Biochemist: A loop isoleucine, touched by both heavy and light chains, marks this site on the bacterial hydrogenase assembly protein HupF.

The target sequence is: MCLSIPSQVVELHDDGNVTVDTMGVKRTVSCHLLDEALEIGDYVLIHIGFVMNKIDKAAALESLELYKEIVEKLEAEENA

The starting antibody Fv is: VH: EVTLKESGPALVKPTQTLTLTCTFSGFSLDEAFTAVGWIRQPPGKALEWLANILWKDRKSYNPSLKNRLTISKDTSKNQVVLTMTNMDPVDTATYYCARIANDTLTVWGQGTMVTVSS VL: DIQMTQSPSSLSASVGDRVTITCLASEDILISLAWYQQKPGKAPKLLIYAAAFLASGVPSRFSGSGSGTDYTLTISSLQPEDFATYYCQQNWNYPLTFGGGTKVEIK

Structure prediction before any mutation:
């Protein structure tokens, strides 16, 4: 699996940018390279600062559970 | 084995345009989720990212330098070209190209030193 | 832009020492952090990606930890070939930004 954490679209902007939420962390990225419209709630993969593609919600949620475990483990090791 | 090598002039005068070529082997820029990036390092200073070009000819630039940079590729020659206009002595640095995979700079070229001086 | 602050800027250590280098991001980068090693006159070499995963061929004495804004590179038992400058770099958001570097010198 590529280390690309799925992100959910939470805001659409008039300038061709979107705000996404990735495990509670927000960022605004370009969707200039995407041929299709995005809607709030869509899951996307971001690569090198661009929305690269939409992904299926079930696949996104499965991937996010894995990344949540990784982040929790790393956070526990830092505090240990 | 992945390798990259930078080529271009070692000395450039202020206001001139710098053109650097990255020639690489061991991968193709047609492969999904790959990119080539340019990074520079002034003598004794930290690294600064300049630009990326992705497969499918998508590009991103450091916004502090965006109006001065142009990046392009020639996939038939396994080359990426960076052009930087209006060079100034503060742009004196070692310039590197690197393969990007998984959003990290996985393999770097040896670098080329560019001095900007009258 | 995400600012990356490394500390210390330099340190002196002996072979066999445990060395710890820290990297602070100005905002949450969600483990999107890499560590690079650079020896004098050489290009940087990737050590660690995604905060904790060792790149191919990197010795196990190198480890990374952290999440959110605080990240750490540890060398468990410093070897002669480890005297170098170390850089952290975030790849969460553009522009990509590097820390100022930590120079590890022989004592």
């Amino acid at each position: 699996m590529c280390l690309s954490i799925p992100s959910q679209v939470v805001e659409l902007h008039d300038d061709g940018n979107v705000t996404v939420d990735t495990m509670g962390v927000k960022r605004t990225v370009s969707c200039h390279l995407l041929d299709e419209a995005l809607e709030i709630g869509d899951y996307v993969l971001i690569h090198i600062g661009f929305v690269m593609n939409k992904i299926d919600k079930a696949a996104a949620l499965e991937s996010l559970e894995l990344y949540k475990e990784i982040v929790e483990k790393l956070e526990a090791e830092e505090n240990a | 084995e992945v390798t990259l090598k930078e080529s271009g002039p070692a000395l450039v005068k202020p206001t001139q345009t710098l053109t650097l070529t990255c020639t690489f082997s061991g991968f193709s820029l047609d492969e999904a989720f790959t990119a080539v990036g340019w990074i520079r390092q002034p003598p004794g200073k930290a690294l600064e990212w300049l630009a990326n070009i992705l497969w499918k000819d998508r590009k991103s630039y450091n916004p502090s330098l965006k109006n001065r940079l142009t990046i392009s590729k020639d996939t038939s020659k396994n080359q990426v070209v960076l052009t930087m206009t209006n060079m100034d002595p503060v742009d004196t640095a070692t310039y590197y190209c690197a393969r990007i995979a998984n959003d990290t700079l996985t393999v770097w070229g040896q670098g080329t030193m560019v001095t900007v001086s009258s | 832009d995400i600012q990356m602050t490394q500390s210390p800027s330099s340190l002196s250590a002996s072979v066999g020492d445990r060395v710890t280098i820290t990297c602070l991001a100005s905002e949450d980068i969600l483990i999107s952090l890499a560590w690079y090693q650079q020896k004098p006159g050489k290009a940087p070499k990737l050590l660690i990606y995604a905060a904790a995963f060792l790149a191919s061929g990197v010795p196990s004495r190198f480890s990374g930890s952290g999440s959110g804004t605080d990240y750490t590179l540890t060398i468990s038992s410093l070897q002669p070939e480890d005297f170098a400058t170390y850089y952290c770099q975030q790849n969460w958001n553009y522009p990509l930004t590097f820390g100022g570097g930590t120079k590890v010198e022989i004592k």

Structural biologist: The structures here are modeled and every effect on binding is predicted from them, not measured. Numbering runs sequentially along each chain.

Biochemist: What happens with heavy Ala35 to Met and light Leu30 to Ile?

Structural biologist: The pair is predicted to be tolerated without benefit, so the parent sequence stays. In CDR-H1, heavy 35 goes from grazing target Ile48 to grazing His47. In CDR-L1, light 30 keeps target Thr22 and Met23 while trading Ile5 for Val25, one aliphatic partner for another.

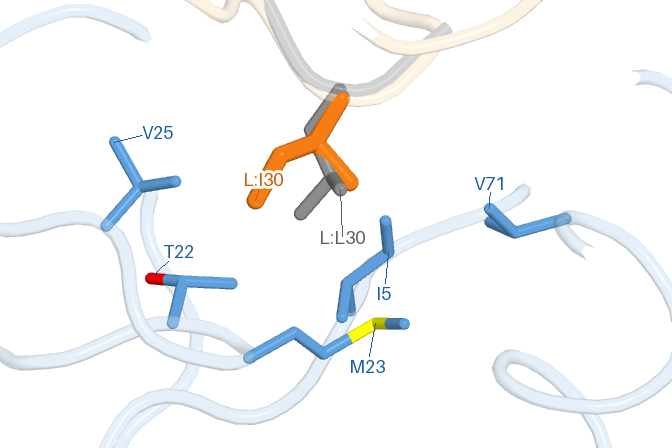
Light Leu30 to Ile, old side chain gray and new orange, with target Ile5, Thr22, Met23 and Val25 in blue. Only one of the repeated predictions is pictured each time, with dashes for its possible hydrogen bonds; the text counts only contacts that most of the models share.

Biochemist: And heavy Asp103 to Phe with light Leu30 to Ser?

Structural biologist: This mutant is predicted to bind far worse. Heavy Asp103, in CDR-H3, lies against target His47 and hydrogen-bonds to the Ile48 backbone. A phenylalanine side chain cannot make that bond, and serine offers little of leucine's nonpolar surface. Either could matter, but the mutant cannot be placed reliably, so its contacts are unknown.

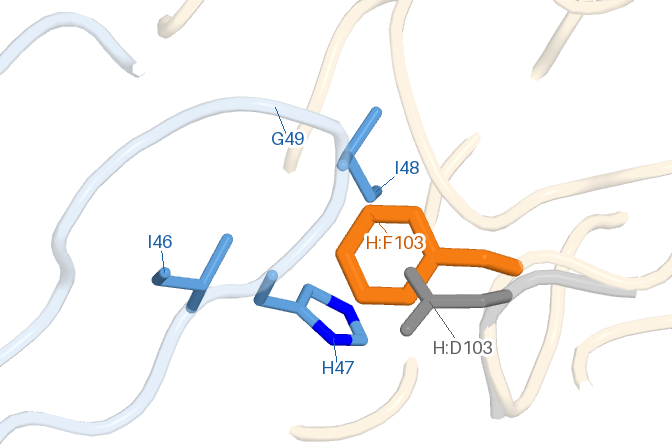
Heavy Asp103 to Phe, overlaid on the parent's pose, near target His47 and Ile48.

Biochemist: What about heavy Phe33 to Tyr and heavy Arg58 to Met?

Structural biologist: They are predicted to boost binding greatly, and both enter the parent sequence. Heavy 33, in CDR-H1, keeps target His47 and adds Met52. In CDR-H2, arginine rested on target Leu33, whereas methionine also reaches His32 and Phe50. An uncharged, flexible chain plausibly suits that largely hydrophobic patch, though the credit cannot be divided.

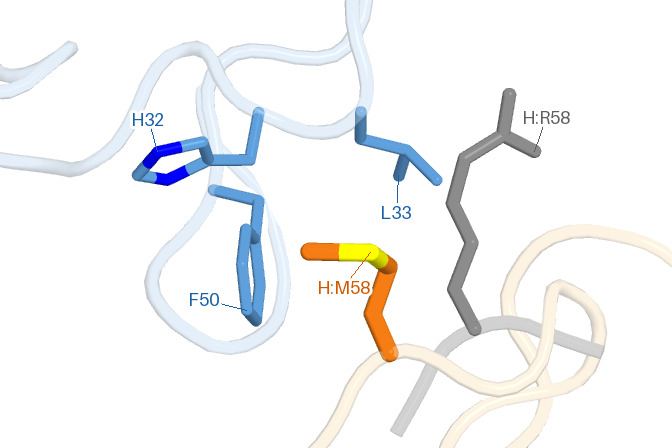
Heavy Arg58 to Met beside target His32, Leu33 and Phe50.

Biochemist: How do heavy Leu54 to Thr and light Tyr94 to Asp fare?

Structural biologist: Predicted binding is about unchanged, and neither is kept. Threonine, in CDR-H2, preserves leucine's contacts with target Ile48 and Phe50. Light 94, in CDR-L3, lets go of target Ile48 and Gly49, suggesting its ring is dispensable in this setting.

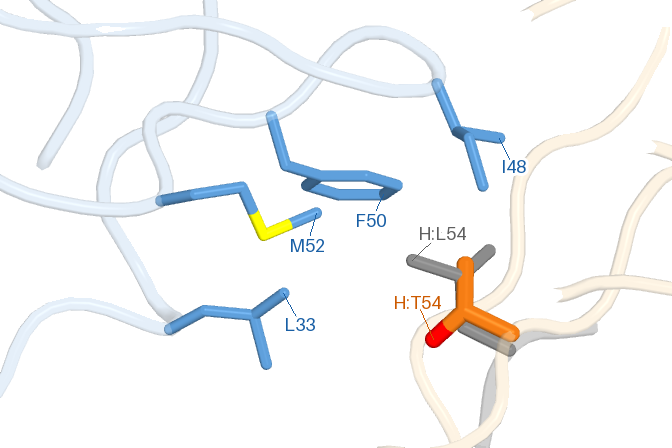
Heavy Leu54 to Thr with target Ile48 and Phe50.

Biochemist: Suppose we change heavy Asn102 to Ser and heavy Asp103 to Ala?

Structural biologist: That is predicted to impair binding. These CDR-H3 side chains give up hydrogen bonds, heavy 102 to the target Met1 backbone and heavy 103 to target His47 and the Ile48 backbone. Heavy Lys56 gains a salt bridge to target Asp35, apparently not enough to compensate.

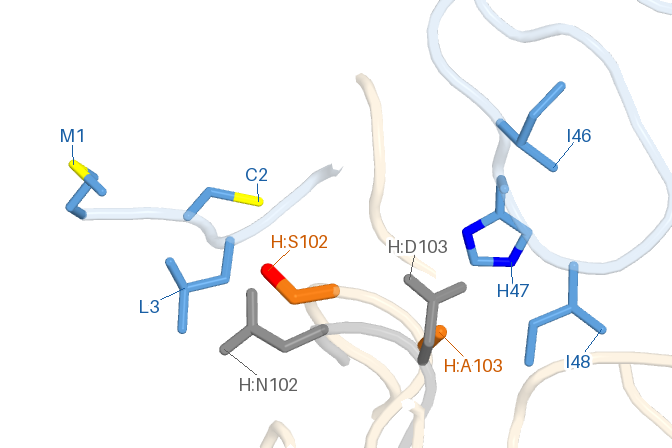
Heavy Asn102 to Ser and Asp103 to Ala near target Met1, Cys2, His47 and Ile48.

Biochemist: What of heavy Ser60 to Val with light Leu30 to Ile?

Structural biologist: This mutant is predicted to bind better and becomes the parent sequence. Heavy Ser60, in CDR-H2, had no lasting contact, but valine reaches target Phe50, probably extending the hydrophobic cover. Light Ile30 holds target Thr22 and Val25 and recovers Met23, which leucine had lost. That isoleucine brought no gain alongside heavy Met35, which hints at the valine without isolating it.

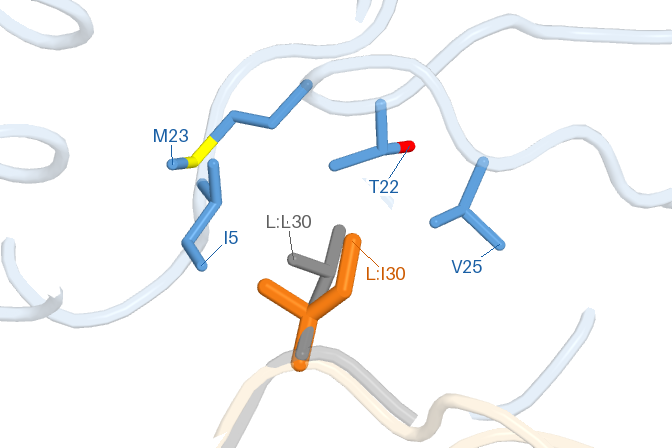
Light Leu30 to Ile among target Thr22, Met23 and Val25.

Biochemist: And heavy Leu54 to Ile with light Ile30 to Thr?

Structural biologist: Together they are predicted to diminish binding. Heavy 54 keeps target Phe50 and adds His47, but light Thr30 retains only Val25, losing Thr22 and Met23. The smaller, more polar side chain may cover that patch poorly.

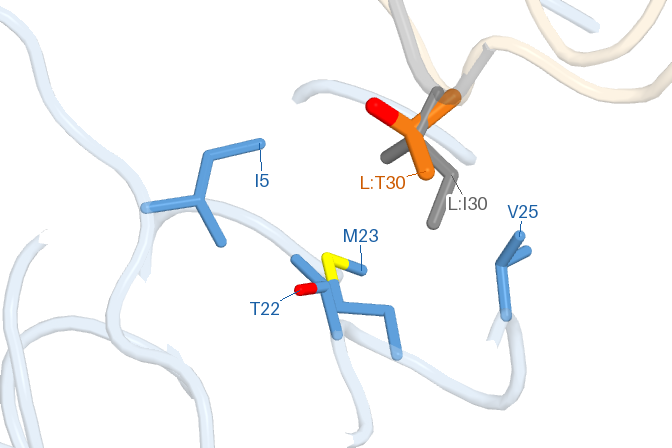
Light Ile30 to Thr with target Thr22, Met23 and Val25.

Biochemist: What do light Ala51 to Met and light Trp92 to Glu do?

Structural biologist: They are predicted to be very damaging. Methionine, in CDR-L2, settles against target Leu74, which alanine only brushed. Glutamate, in CDR-L3, forms a salt bridge with target Arg27, but tryptophan's packing across Thr22, Val25 and Arg27 disappears, as does the backbone hydrogen bond to Arg27. A surface charge pair may be a poor substitute.

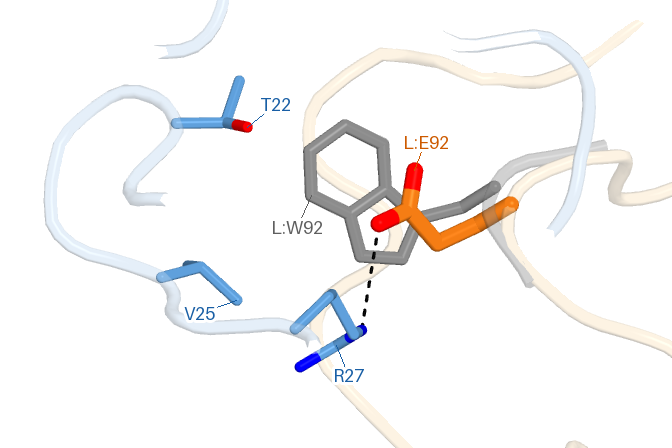
Light Trp92 to Glu beside target Thr22, Val25 and Arg27.

Biochemist: How about light Phe53 to Leu and light Leu96 to Lys?

Structural biologist: The predicted effect is roughly neutral, so the parent sequence stands. Light 53, in CDR-L2, loses target Leu3, seemingly a minor contact. Light 96, in CDR-L3, has no persistent target partner before or after.

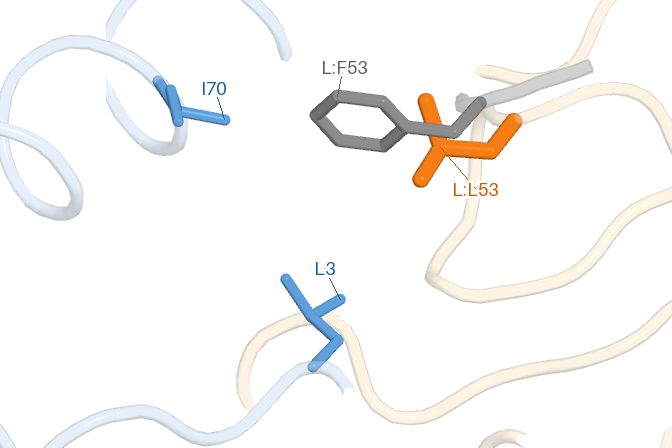
Light Phe53 to Leu near target Leu3 and Ile70.

Biochemist: Take heavy Leu54 to Arg with light Asn91 to Tyr.

Structural biologist: That combination is predicted to destabilize the complex. Arginine keeps target Phe50 and adds hydrogen bonds to His47 and the Ile48 backbone, while light 91, in CDR-L3, begins to skim Ile48. However, heavy Trp55 leaves target Met52, and light Tyr94 loses its bond to the Ile48 backbone. Partly burying a charge may cost more than the new bonds repay.

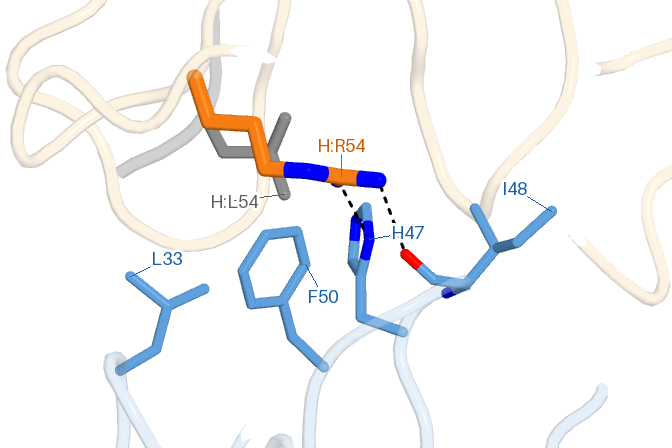
Heavy Leu54 to Arg with target His47, Ile48 and Phe50.

Biochemist: And heavy Asp103 to Thr with light Trp92 to Ser?

Structural biologist: These are predicted to be tolerated, with no gain, and are not carried forward. Threonine loses a hydrogen bond to target His47 but still nestles against His47 and Ile48. Serine sheds tryptophan's packing yet, unlike glutamate, preserves the backbone bond to target Arg27. That bond may matter more than the ring.

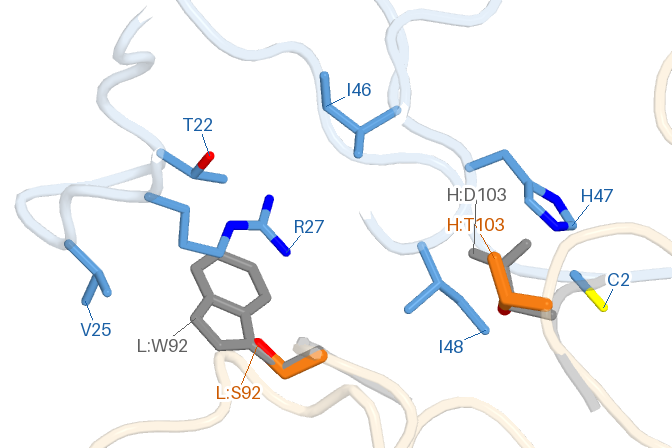
Heavy Asp103 to Thr and light Trp92 to Ser near target Arg27, His47 and Ile48.

Biochemist: What follows from heavy Leu54 to Asp and heavy Ile100 to Leu?

Structural biologist: They are predicted to impair binding severely. Aspartate has only glancing contact with target Phe50, where leucine sat firmly, and heavy 100, in CDR-H3, disengages from Ile48. Heavy Lys56 also loses its salt bridge to target Asp35. Both a charge beside a hydrophobic patch and altered branching could contribute.

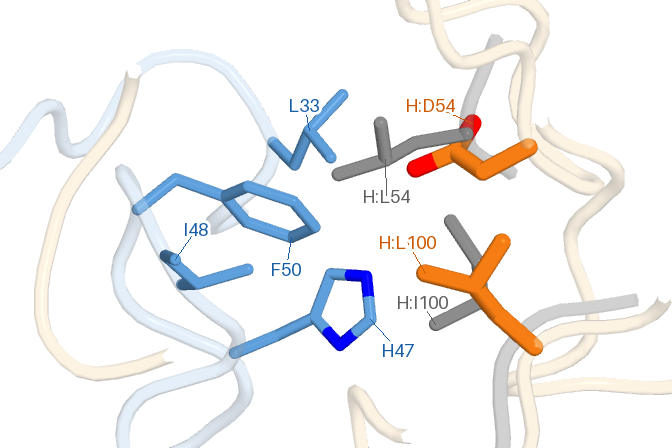
Heavy Leu54 to Asp and Ile100 to Leu beside target Ile48 and Phe50.

Biochemist: What about heavy Tyr33 to Ile and heavy Ile100 to Ser?

Structural biologist: This mutant is predicted to bind worse. Heavy 33 still meets target Met52, but serine, like leucine before it, fails to engage Ile48. That shared loss suggests isoleucine fits heavy 100 particularly well.

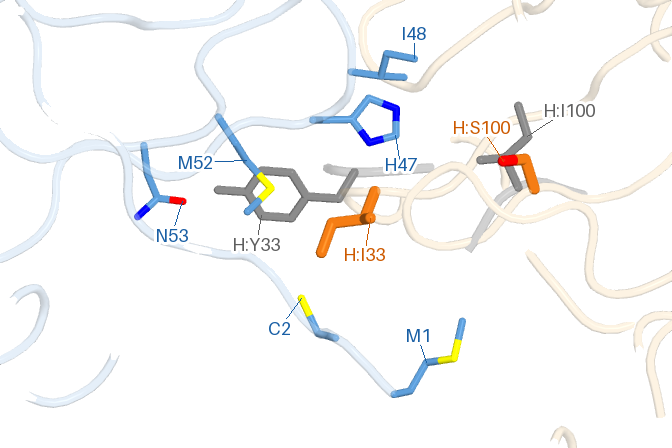
Heavy Tyr33 to Ile and Ile100 to Ser with target His47, Ile48 and Met52.

Biochemist: And heavy Trp55 to Ile with heavy Asn102 to Asp?

Structural biologist: They are predicted to improve binding, and both join the parent sequence. In CDR-H2, isoleucine keeps target Leu33 but drops His47 and Met52. Aspartate sits more closely against target Met1, and heavy Tyr33 now hydrogen-bonds to Asn53. The contacts don't clearly explain the gain.

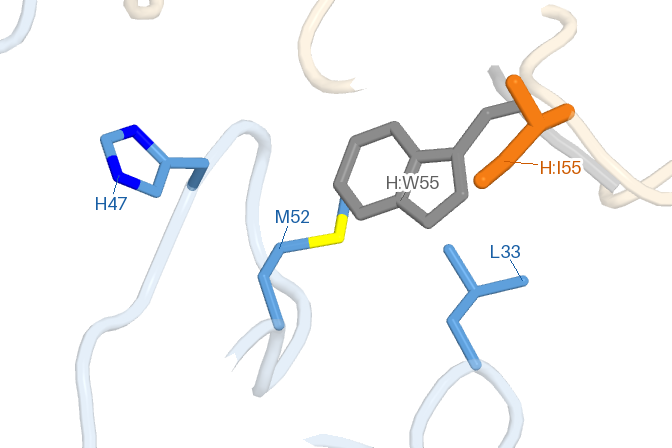
Heavy Trp55 to Ile near target Leu33, His47 and Met52.

Biochemist: How do heavy Tyr33 to Phe and heavy Leu54 to Phe fare?

Structural biologist: The pair is predicted to diminish binding sharply. Without its hydroxyl, heavy 33 keeps target His47 and Met52 but loses the Asn53 bond. Heavy 54 keeps target Phe50 while exchanging Ile48 for His47, and heavy Ile100 also loses Ile48. The missing bond, the bulkier ring or both may be responsible.

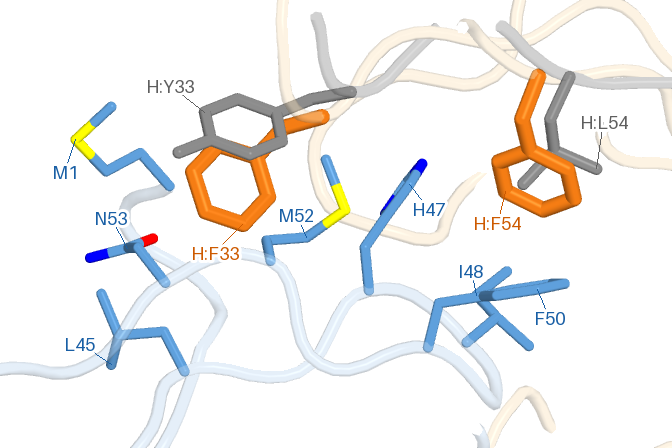
Heavy Tyr33 to Phe and Leu54 to Phe among target His47, Ile48, Phe50 and Asn53.

Biochemist: Which design comes out best?

Structural biologist: The one carrying heavy Tyr33, Ile55, Met58, Val60 and Asp102 with light Ile30, predicted to bind far better than the start.

Its sequence is: VH: EVTLKESGPALVKPTQTLTLTCTFSGFSLDEAYTAVGWIRQPPGKALEWLANILIKDMKVYNPSLKNRLTISKDTSKNQVVLTMTNMDPVDTATYYCARIADDTLTVWGQGTMVTVSS VL: DIQMTQSPSSLSASVGDRVTITCLASEDIIISLAWYQQKPGKAPKLLIYAAAFLASGVPSRFSGSGSGTDYTLTISSLQPEDFATYYCQQNWNYPLTFGGGTKVEIK

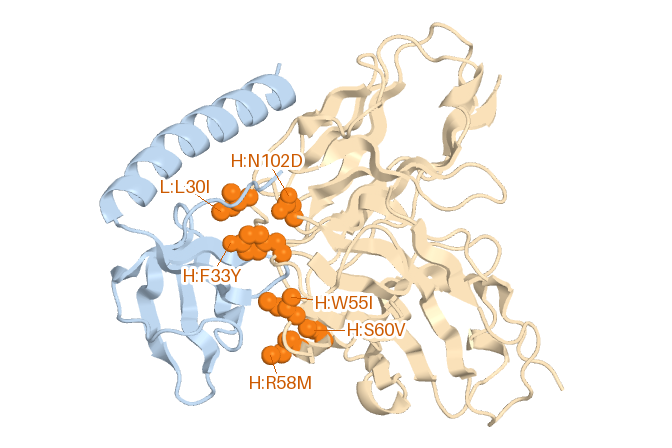
The final complex, target pale blue and binder pale orange, with side chains that differ from the start as orange spheres.

Biochemist: So what does this target want from a binder?

Structural biologist: Since the mutations come in pairs, individual preferences are inferences. The predictions favor hydrophobic cover of target Leu33, Ile48 and Phe50 by heavy Leu54, Ile55, Met58, Val60 and Ile100, and of Thr22, Met23 and Val25 by light Ile30. Around these, they favor heavy Tyr33 reaching target Asn53, heavy Asp102 beside Met1, aspartate or threonine at heavy 103, and a light 92 residue that preserves the backbone bond to Arg27. They argue against charge or an aromatic ring at heavy 54, leucine or serine at heavy 100, phenylalanine or alanine at heavy 103, small polar residues at light 30, and glutamate at light 92.